The binder in this study covered a stretch of helix and loop on a SAV-6107-like HEPN domain-containing protein from Streptomyces. That surface mixed aromatic and aliphatic side chains with several arginines.

Target sequence: MAIDRLTEAHRCGRLYAALAALERLGEGAHHSLGRPGTRRQVSTEPRKHLTVHLWQAGRYLAAAARRGEGPAAAVVFRQLPDLLPLRRELPGEIRDPAERARFQEGVQEQEAAIGKALAEL

Starting binder, a 90-residue minibinder: SSKKKKLSDEDIDRIVEMLKKFVRINDPFAVLYDNEEKLKKLIKKASGKDEETVIDLIKELAKESGINDASDEEIELLAFIILALLDEYQ

Predicted starting complex, target first:
């Protein structure tokens, strides 16, 4: 089964945005997924730089609940299953400008979706 | 610790579908992707339980499934995912 590379790149962008939001709610830090350097690394090599955070998602939710951010984190967490890769791994590389543009579109769309969902809390 | 609603069979099936997506991309648990019955049994046993109990259930399932290389950290992270999925439906 072949998955279009542009579709994969867009999905990676959405997944990145959701995990970055969840991490921020759980950890409160500004030096991980939300950092410009980390965003560039993920946008280039998502398997290498994003996979570890996907595995951490449940822990981020639990940490957010301990910080009083439980309802917000639950909104973000419930979106994750639809953003998971259809393959056994995230893409190893996002190579050309079209794929990277799709990644950025995915980020922006997911940030907007999260913002809208959180406003309704 | 707080009271939870009993999960329907439909809820359990949906949680298993989501859990399959997480285990598929998560070595060493990827082998469980093809074993919906073990995942369903795990979810049924984990419903209403605390983190320590879910960790023990995962350890038991790992032994039954030949998963010998899962670290304590990896087991704990899977337990958090299972608890998060259960909370969505309870």
């Amino acid at each position: 089964m072949a998955i279009d590379r542009l579709t994969e790149a867009h999905r990676c962008g959405r997944l990145y945005a959701a995990l970055a939001a969840l991490e921020r709610l759980g950890e409160g830090a500004h030096h991980s997924l939300g950092r410009p350097g980390t965003r560039r690394q993920v946008s280039t090599e998502p398997r290498k730089h994003l996979t570890v955070h996907l595995w951490q998602a449940g822990r981020y939710l639990a940490a957010a609940a301990r910080r009083g951010e439980g309802p917000a984190a639950a909104v973000v967490f419930r979106q994750l299953p639809d953003l998971l890769p259809l393959r056994r791994e995230l893409p190893g590389e996002i190579r050309d400008p079209a794929e990277r543009a799709r990644f950025q579109e995915g980020v922006q769309e997911q940030e907007a979706a999260i913002g809208k969902a959180l406003a309704e809390l | 610790s707080s009271k939870k609603k009993k999960l329907s069979d439909e809820d359990i099936d949906r949680i298993v579908e989501m859990l399959k997506k997480f285990v598929r991309i998560n070595d060493p648990f990827a082998v469980l992707y093809d074993n919906e019955e073990k995942l369903k049994k795990l979810i049924k046993k984990a419903s209403g339980k605390d983190e320590e109990t879910v960790i023990d259930l995962i350890k038991e399932l790992a032994k039954e499934s030949g998963i010998n290389d899962a670290s304590d950290e990896e087991i704990e992270l899977l337990a958090f995912i299972i608890l998060a999925l259960l909370d969505e439906y309870q």

At the outset, the binder's first helix and the following loop lay against target L54, W55, F77 and the stretch from P81 to R88. Its fifth helix covered target W55 to A62 and also reached F77.

Every structure and binding effect described here was computed, not measured. Each trial changed the binder and was compared with the template, the best design up to that point.

## Trial 1: E73D

E73D underperformed the starting design in silico. In the binder's fifth helix, E73 had only grazed target Q56, and aspartate made no lasting contact. The charge was the same, so the shorter reach may have mattered.

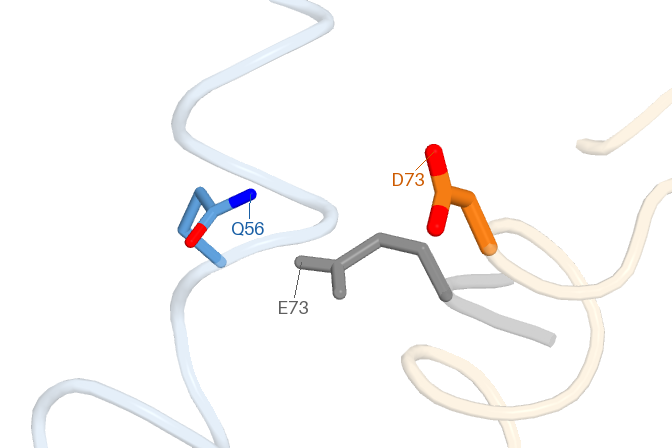
E73D near target Q56, with the old side chain in gray, the new one in orange and the target in blue. Dashes in these pictures mark polar contacts in a single prediction; the discussion ignores those that don't recur across predictions.

## Trial 2: D11E, E88H and Y89L

Together, D11E, E88H and Y89L outperformed the template in silico, and all three were kept. Near the end of the fifth helix, E88 had brushed target R78, whereas histidine settled against target L61 and A74. A ring plausibly suited that nonpolar patch better than a carboxylate. Binder positions 11 and 89 had no persistent contact before or after, but the gain could not be assigned to one change.

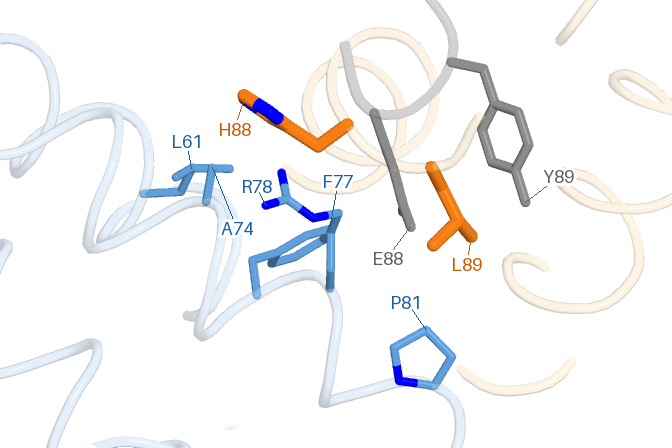
E88H and Y89L with target L61, A74, F77, R78 and P81.

## Trial 3: F22W and H88D

The pairing of F22W and H88D underperformed in silico. In the first helix, F22 had rested on target L84, and the larger tryptophan also reached L54, A57, F77 and L80. Binder D88 gave up the L61 and A74 patch for a salt bridge with target R78, while binder L85 lost target F77. The new contacts may not have repaid the lost packing.

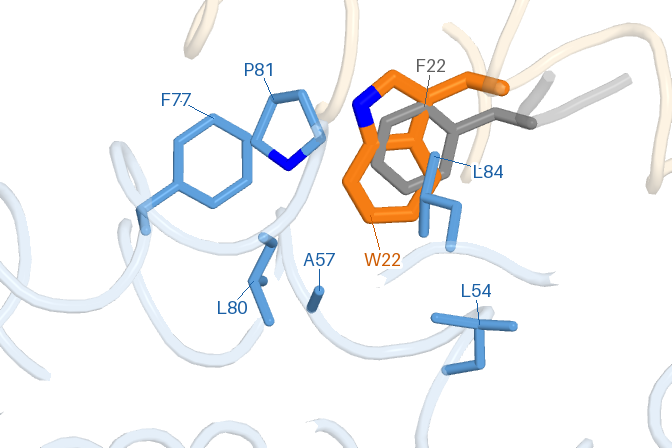
F22W among target L54, A57, F77, L80, P81 and L84.

## Trial 4: E73S, F80W and H88Q

With E73S, F80W and H88Q, the design underperformed in silico by a wide margin. In the template, binder E73 formed a salt bridge with target R59, F80 lay over target G58, R59 and A62, and H88 held its nonpolar patch. The variant could not be placed reliably, so its contacts were unknown. Disturbing these fifth-helix sites at once may have been too much.

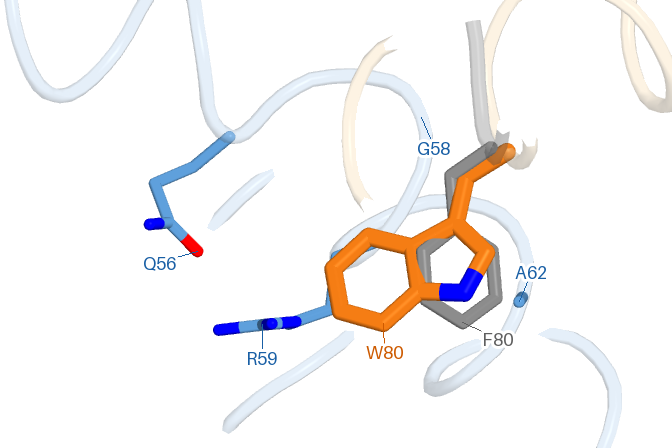
F80W beside target Q56, G58, R59 and A62, with the variant laid onto the earlier design's pose.

## Trial 5: L77Q and A84G

L77Q with A84G outperformed the template in silico, and both were carried forward. Binder L77 had leaned on target W55, Q56 and R59. Glutamine kept W55 and hydrogen-bonded to Q56, a sensible match for a partly polar site. Further along the helix, A84 had sat against target F77, while glycine only skimmed F77 and L61. Binder F22 also gained target W55 and P81.

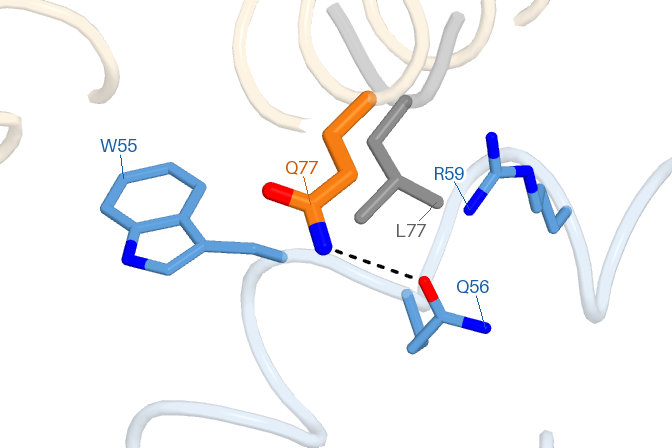
L77Q with target W55, Q56 and R59.

## Trial 6: N26T and L85F

Combining N26T and L85F gave a design that underperformed in silico. Threonine kept the loop's contact with target W55, and phenylalanine in the fifth helix added target P81 to leucine's contact with F77. However, binder F22 and I25 both lost W55, which may have outweighed the additions.

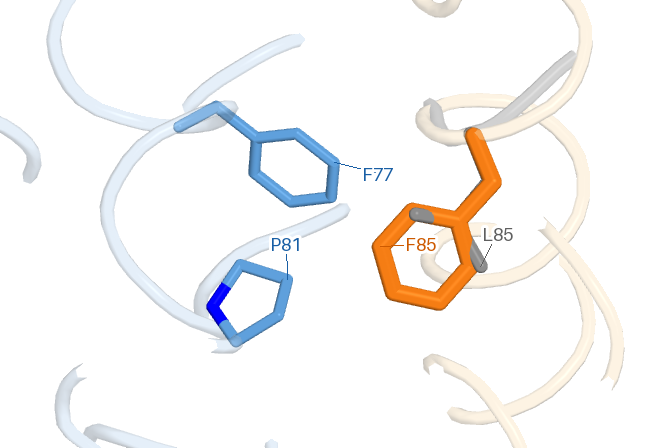
L85F next to target F77 and P81.

## Trial 7: G84I

On its own, G84I heavily underperformed the template in silico. Binder G84 had lain just within reach of target L61 and F77, and with isoleucine there was no dependable model of the complex. The branched side chain probably did not fit where the helix ran so close to the target.

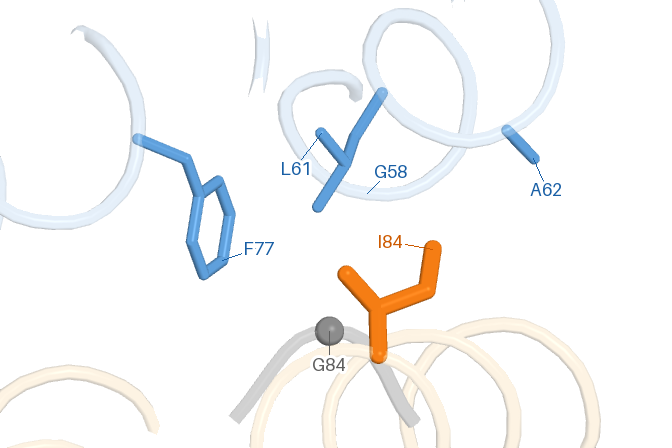
G84I facing target G58, L61, A62 and F77.

## Trial 8: P28V

P28V outperformed the template in silico and was adopted. Neither proline nor valine at this binder loop position stayed in touch with the target, so contacts did not explain the result. Removing proline's backbone constraint may have let the loop settle differently.

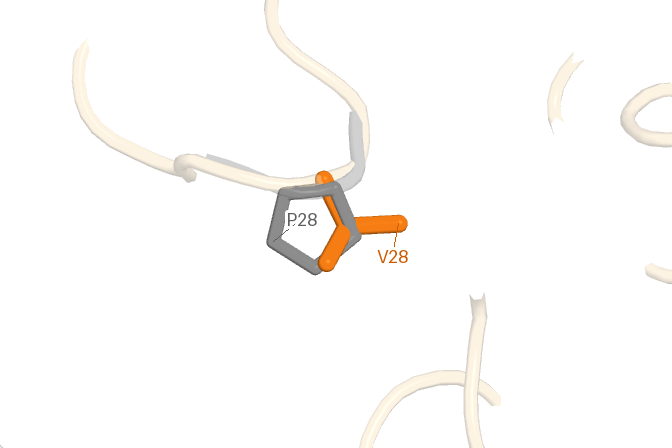
P28V, with no target residue close enough to be drawn.

## Trial 9: F22M and E76D

The variant carrying F22M and E76D underperformed in silico. Methionine retained target W55 and L84 but lost the P81 contact of binder F22. In the fifth helix, aspartate preserved E76's salt bridge with target R59 but no longer lay along that side chain. Either loss of packing could have been responsible.

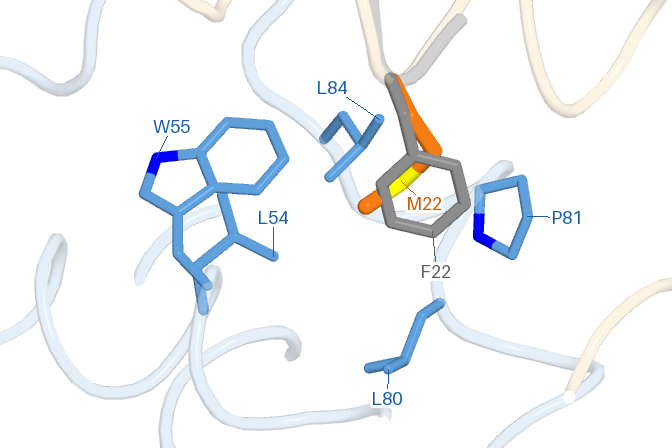
F22M among target L54, W55, L80, P81 and L84.

## Trial 10: G84A

G84A performed about level with the template in silico, and glycine stayed. The restored methyl group met target L61 and F77 more fully, so there was apparently room for alanine. This also hinted that L77Q had supplied the gain in trial 5, although the template had since acquired V28.

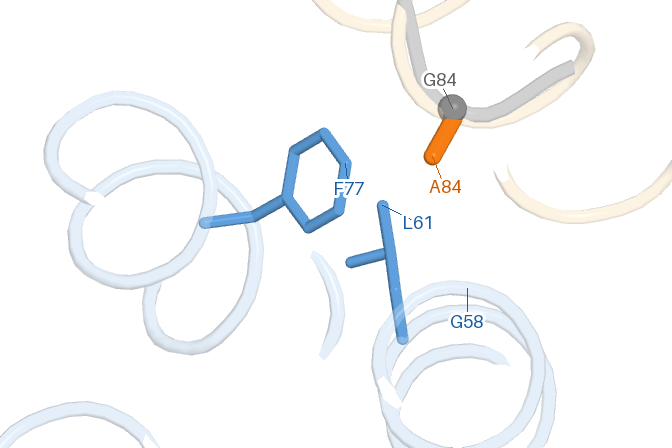
G84A facing target G58, L61 and F77.

## Trial 11: R24K, I25Q and E52K

As a set, R24K, I25Q and E52K underperformed in silico. At the end of the first helix, R24 had hydrogen-bonded to the backbone of target P85, L86 and R87. Lysine, lacking arginine's broad hydrogen-bonding group, merely brushed L86 and R88. Binder I25 had nestled among target W55, L84, P85 and R88; glutamine kept P85 and bonded to the backbone of P85 and R87. Binder position 52 stayed clear of the target.

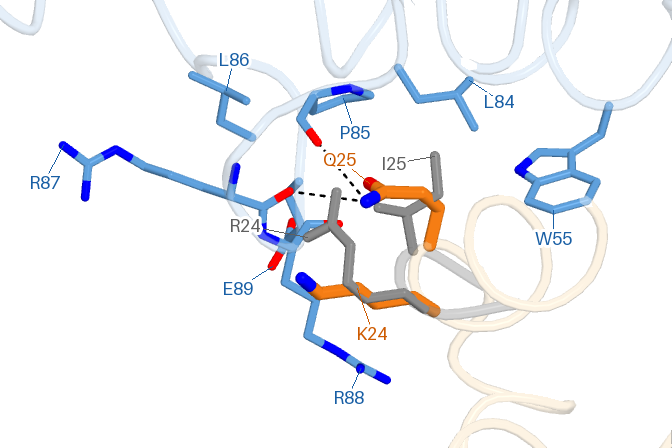
I25Q and R24K with target W55 and the stretch from L84 to E89.

## Trial 12: A30F, G84R and L89G

A30F, G84R and L89G together underperformed badly in silico. In the second helix, phenylalanine firmed up alanine's faint contact with target R88. Binder R84 leaned on target L61, while G89 lost the contact that L89 by now made with target R78. A long, charged residue in the tight space at 84 was a plausible culprit, though it was not tested alone.

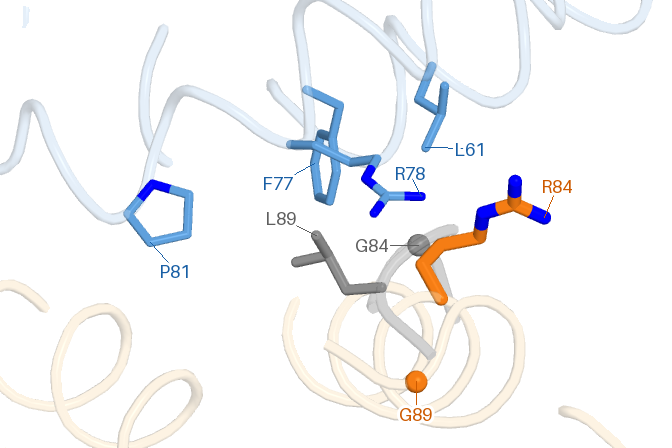
G84R and L89G with target L61, F77, R78 and P81.

## Trial 13: R24K, I25Q and Y33F

Joined by Y33F, the R24K and I25Q pair underperformed the template severely in silico. Binder K24 again lost arginine's backbone bonds. Q25 bonded to the backbone of target P85 and R87 and kept L84, P85 and R88, but lost W55. Binder position 33 had no stable contact either way, so contacts did not explain the larger drop than in trial 11.

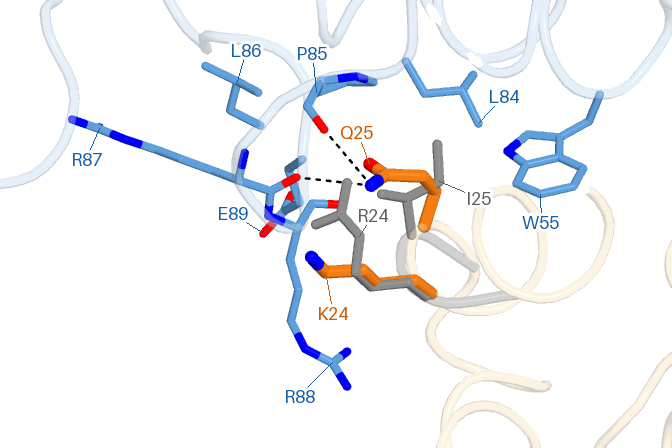
I25Q and R24K beside target W55, L84, P85, L86, R87 and R88.

## Trial 14: I25Q

Tested alone, I25Q underperformed in silico. Glutamine lay against target L54 and P85 and bonded to the backbone of R88 and L90, giving up isoleucine's packing with W55 and L84. Binder F22 also lost W55, and R24 lost its bond to P85. New hydrogen bonds seemed a poor exchange for a hydrophobic side chain here.

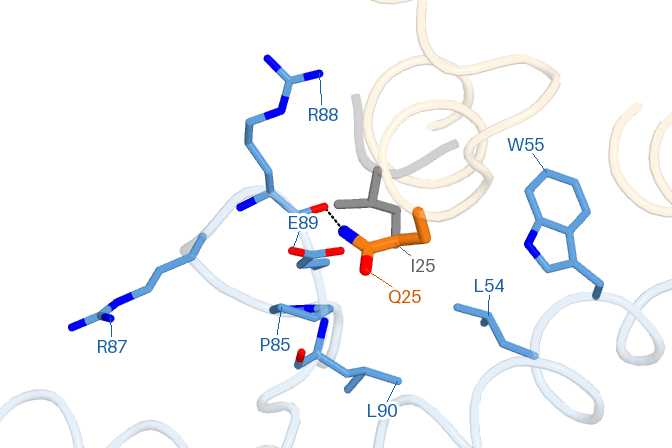
I25Q with target L54, W55, P85, R87, R88 and L90.

## Trial 15: I25Q, N26S and E73D

In silico, the combination of I25Q, N26S and E73D underperformed. Binder S26 retained target W55, and D73 retained the salt bridge with target R59. Q25 bonded to the backbone of target R87 and R88, but it and F22 lost W55, while R24 lost its bonds to P85 and L86. The pattern resembled that of I25Q alone.

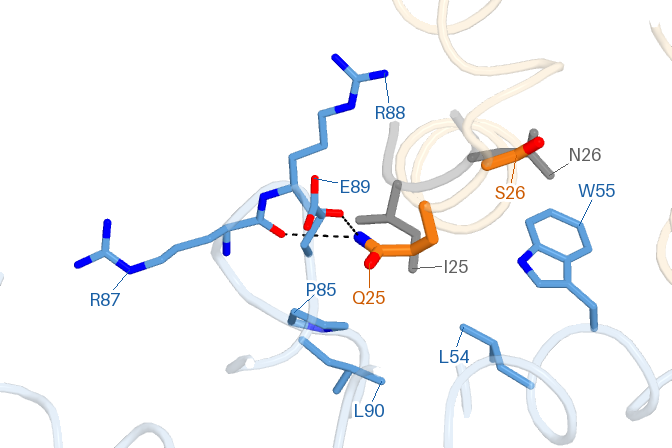
I25Q and N26S near target L54, W55, P85, R87 and R88.

## Trial 16: I25Q and E73D

I25Q plus E73D underperformed the template in silico. Binder D73 still paired with target R59, and Q25 again traded W55 and L84 for L54 and backbone bonds to R87 and R88. Binder R24 lost its bonds to target P85 and R87. Keeping N26 was therefore not enough to offset these changes.

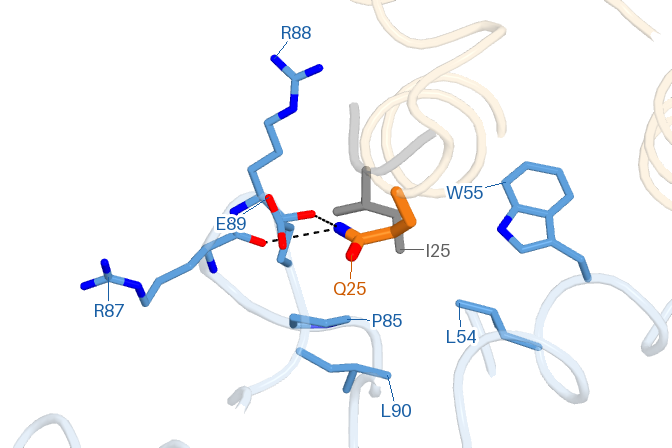
I25Q beside target L54, W55, P85, R87, R88 and L90.

## What the target wants

The best design came from trial 8 and carried D11E, P28V, L77Q, A84G, E88H and Y89L. It far outperformed the start in silico, with a confidently predicted interface.

Final binder: SSKKKKLSDEEIDRIVEMLKKFVRINDVFAVLYDNEEKLKKLIKKASGKDEETVIDLIKELAKESGINDASDEEIEQLAFIILGLLDHLQ

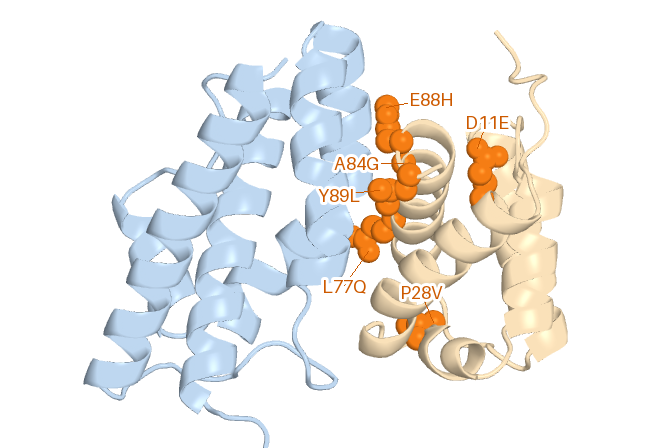
The final complex, with the target in pale blue, the binder in pale orange and side chains that differ from the start as orange spheres.

Around the first helix, the predictions favor hydrophobic F22 and I25 against target W55, L84 and the nearby prolines, with R24 bonding to the target's loop backbone. Binder M18 and K21 covered target P81, and K21 paired with D82. Valine was preferred to proline at binder position 28, away from the target.

Along the fifth helix, they favor glutamates at 73 and 76 for target R59, glutamine at 77 for Q56, and glycine or alanine at 84. Binder F80 covered target G58 to A62, I81 and L85 met F77, H88 lay on L61 and A74, and L89 reached R78. Many of these preferences rested on grouped changes and remained tentative.

The predictions argue most clearly against bulk at binder position 84, glutamine in place of I25, and shortening E73. Extra contacts often came with poorer predicted binding, particularly when packing around target W55 was lost.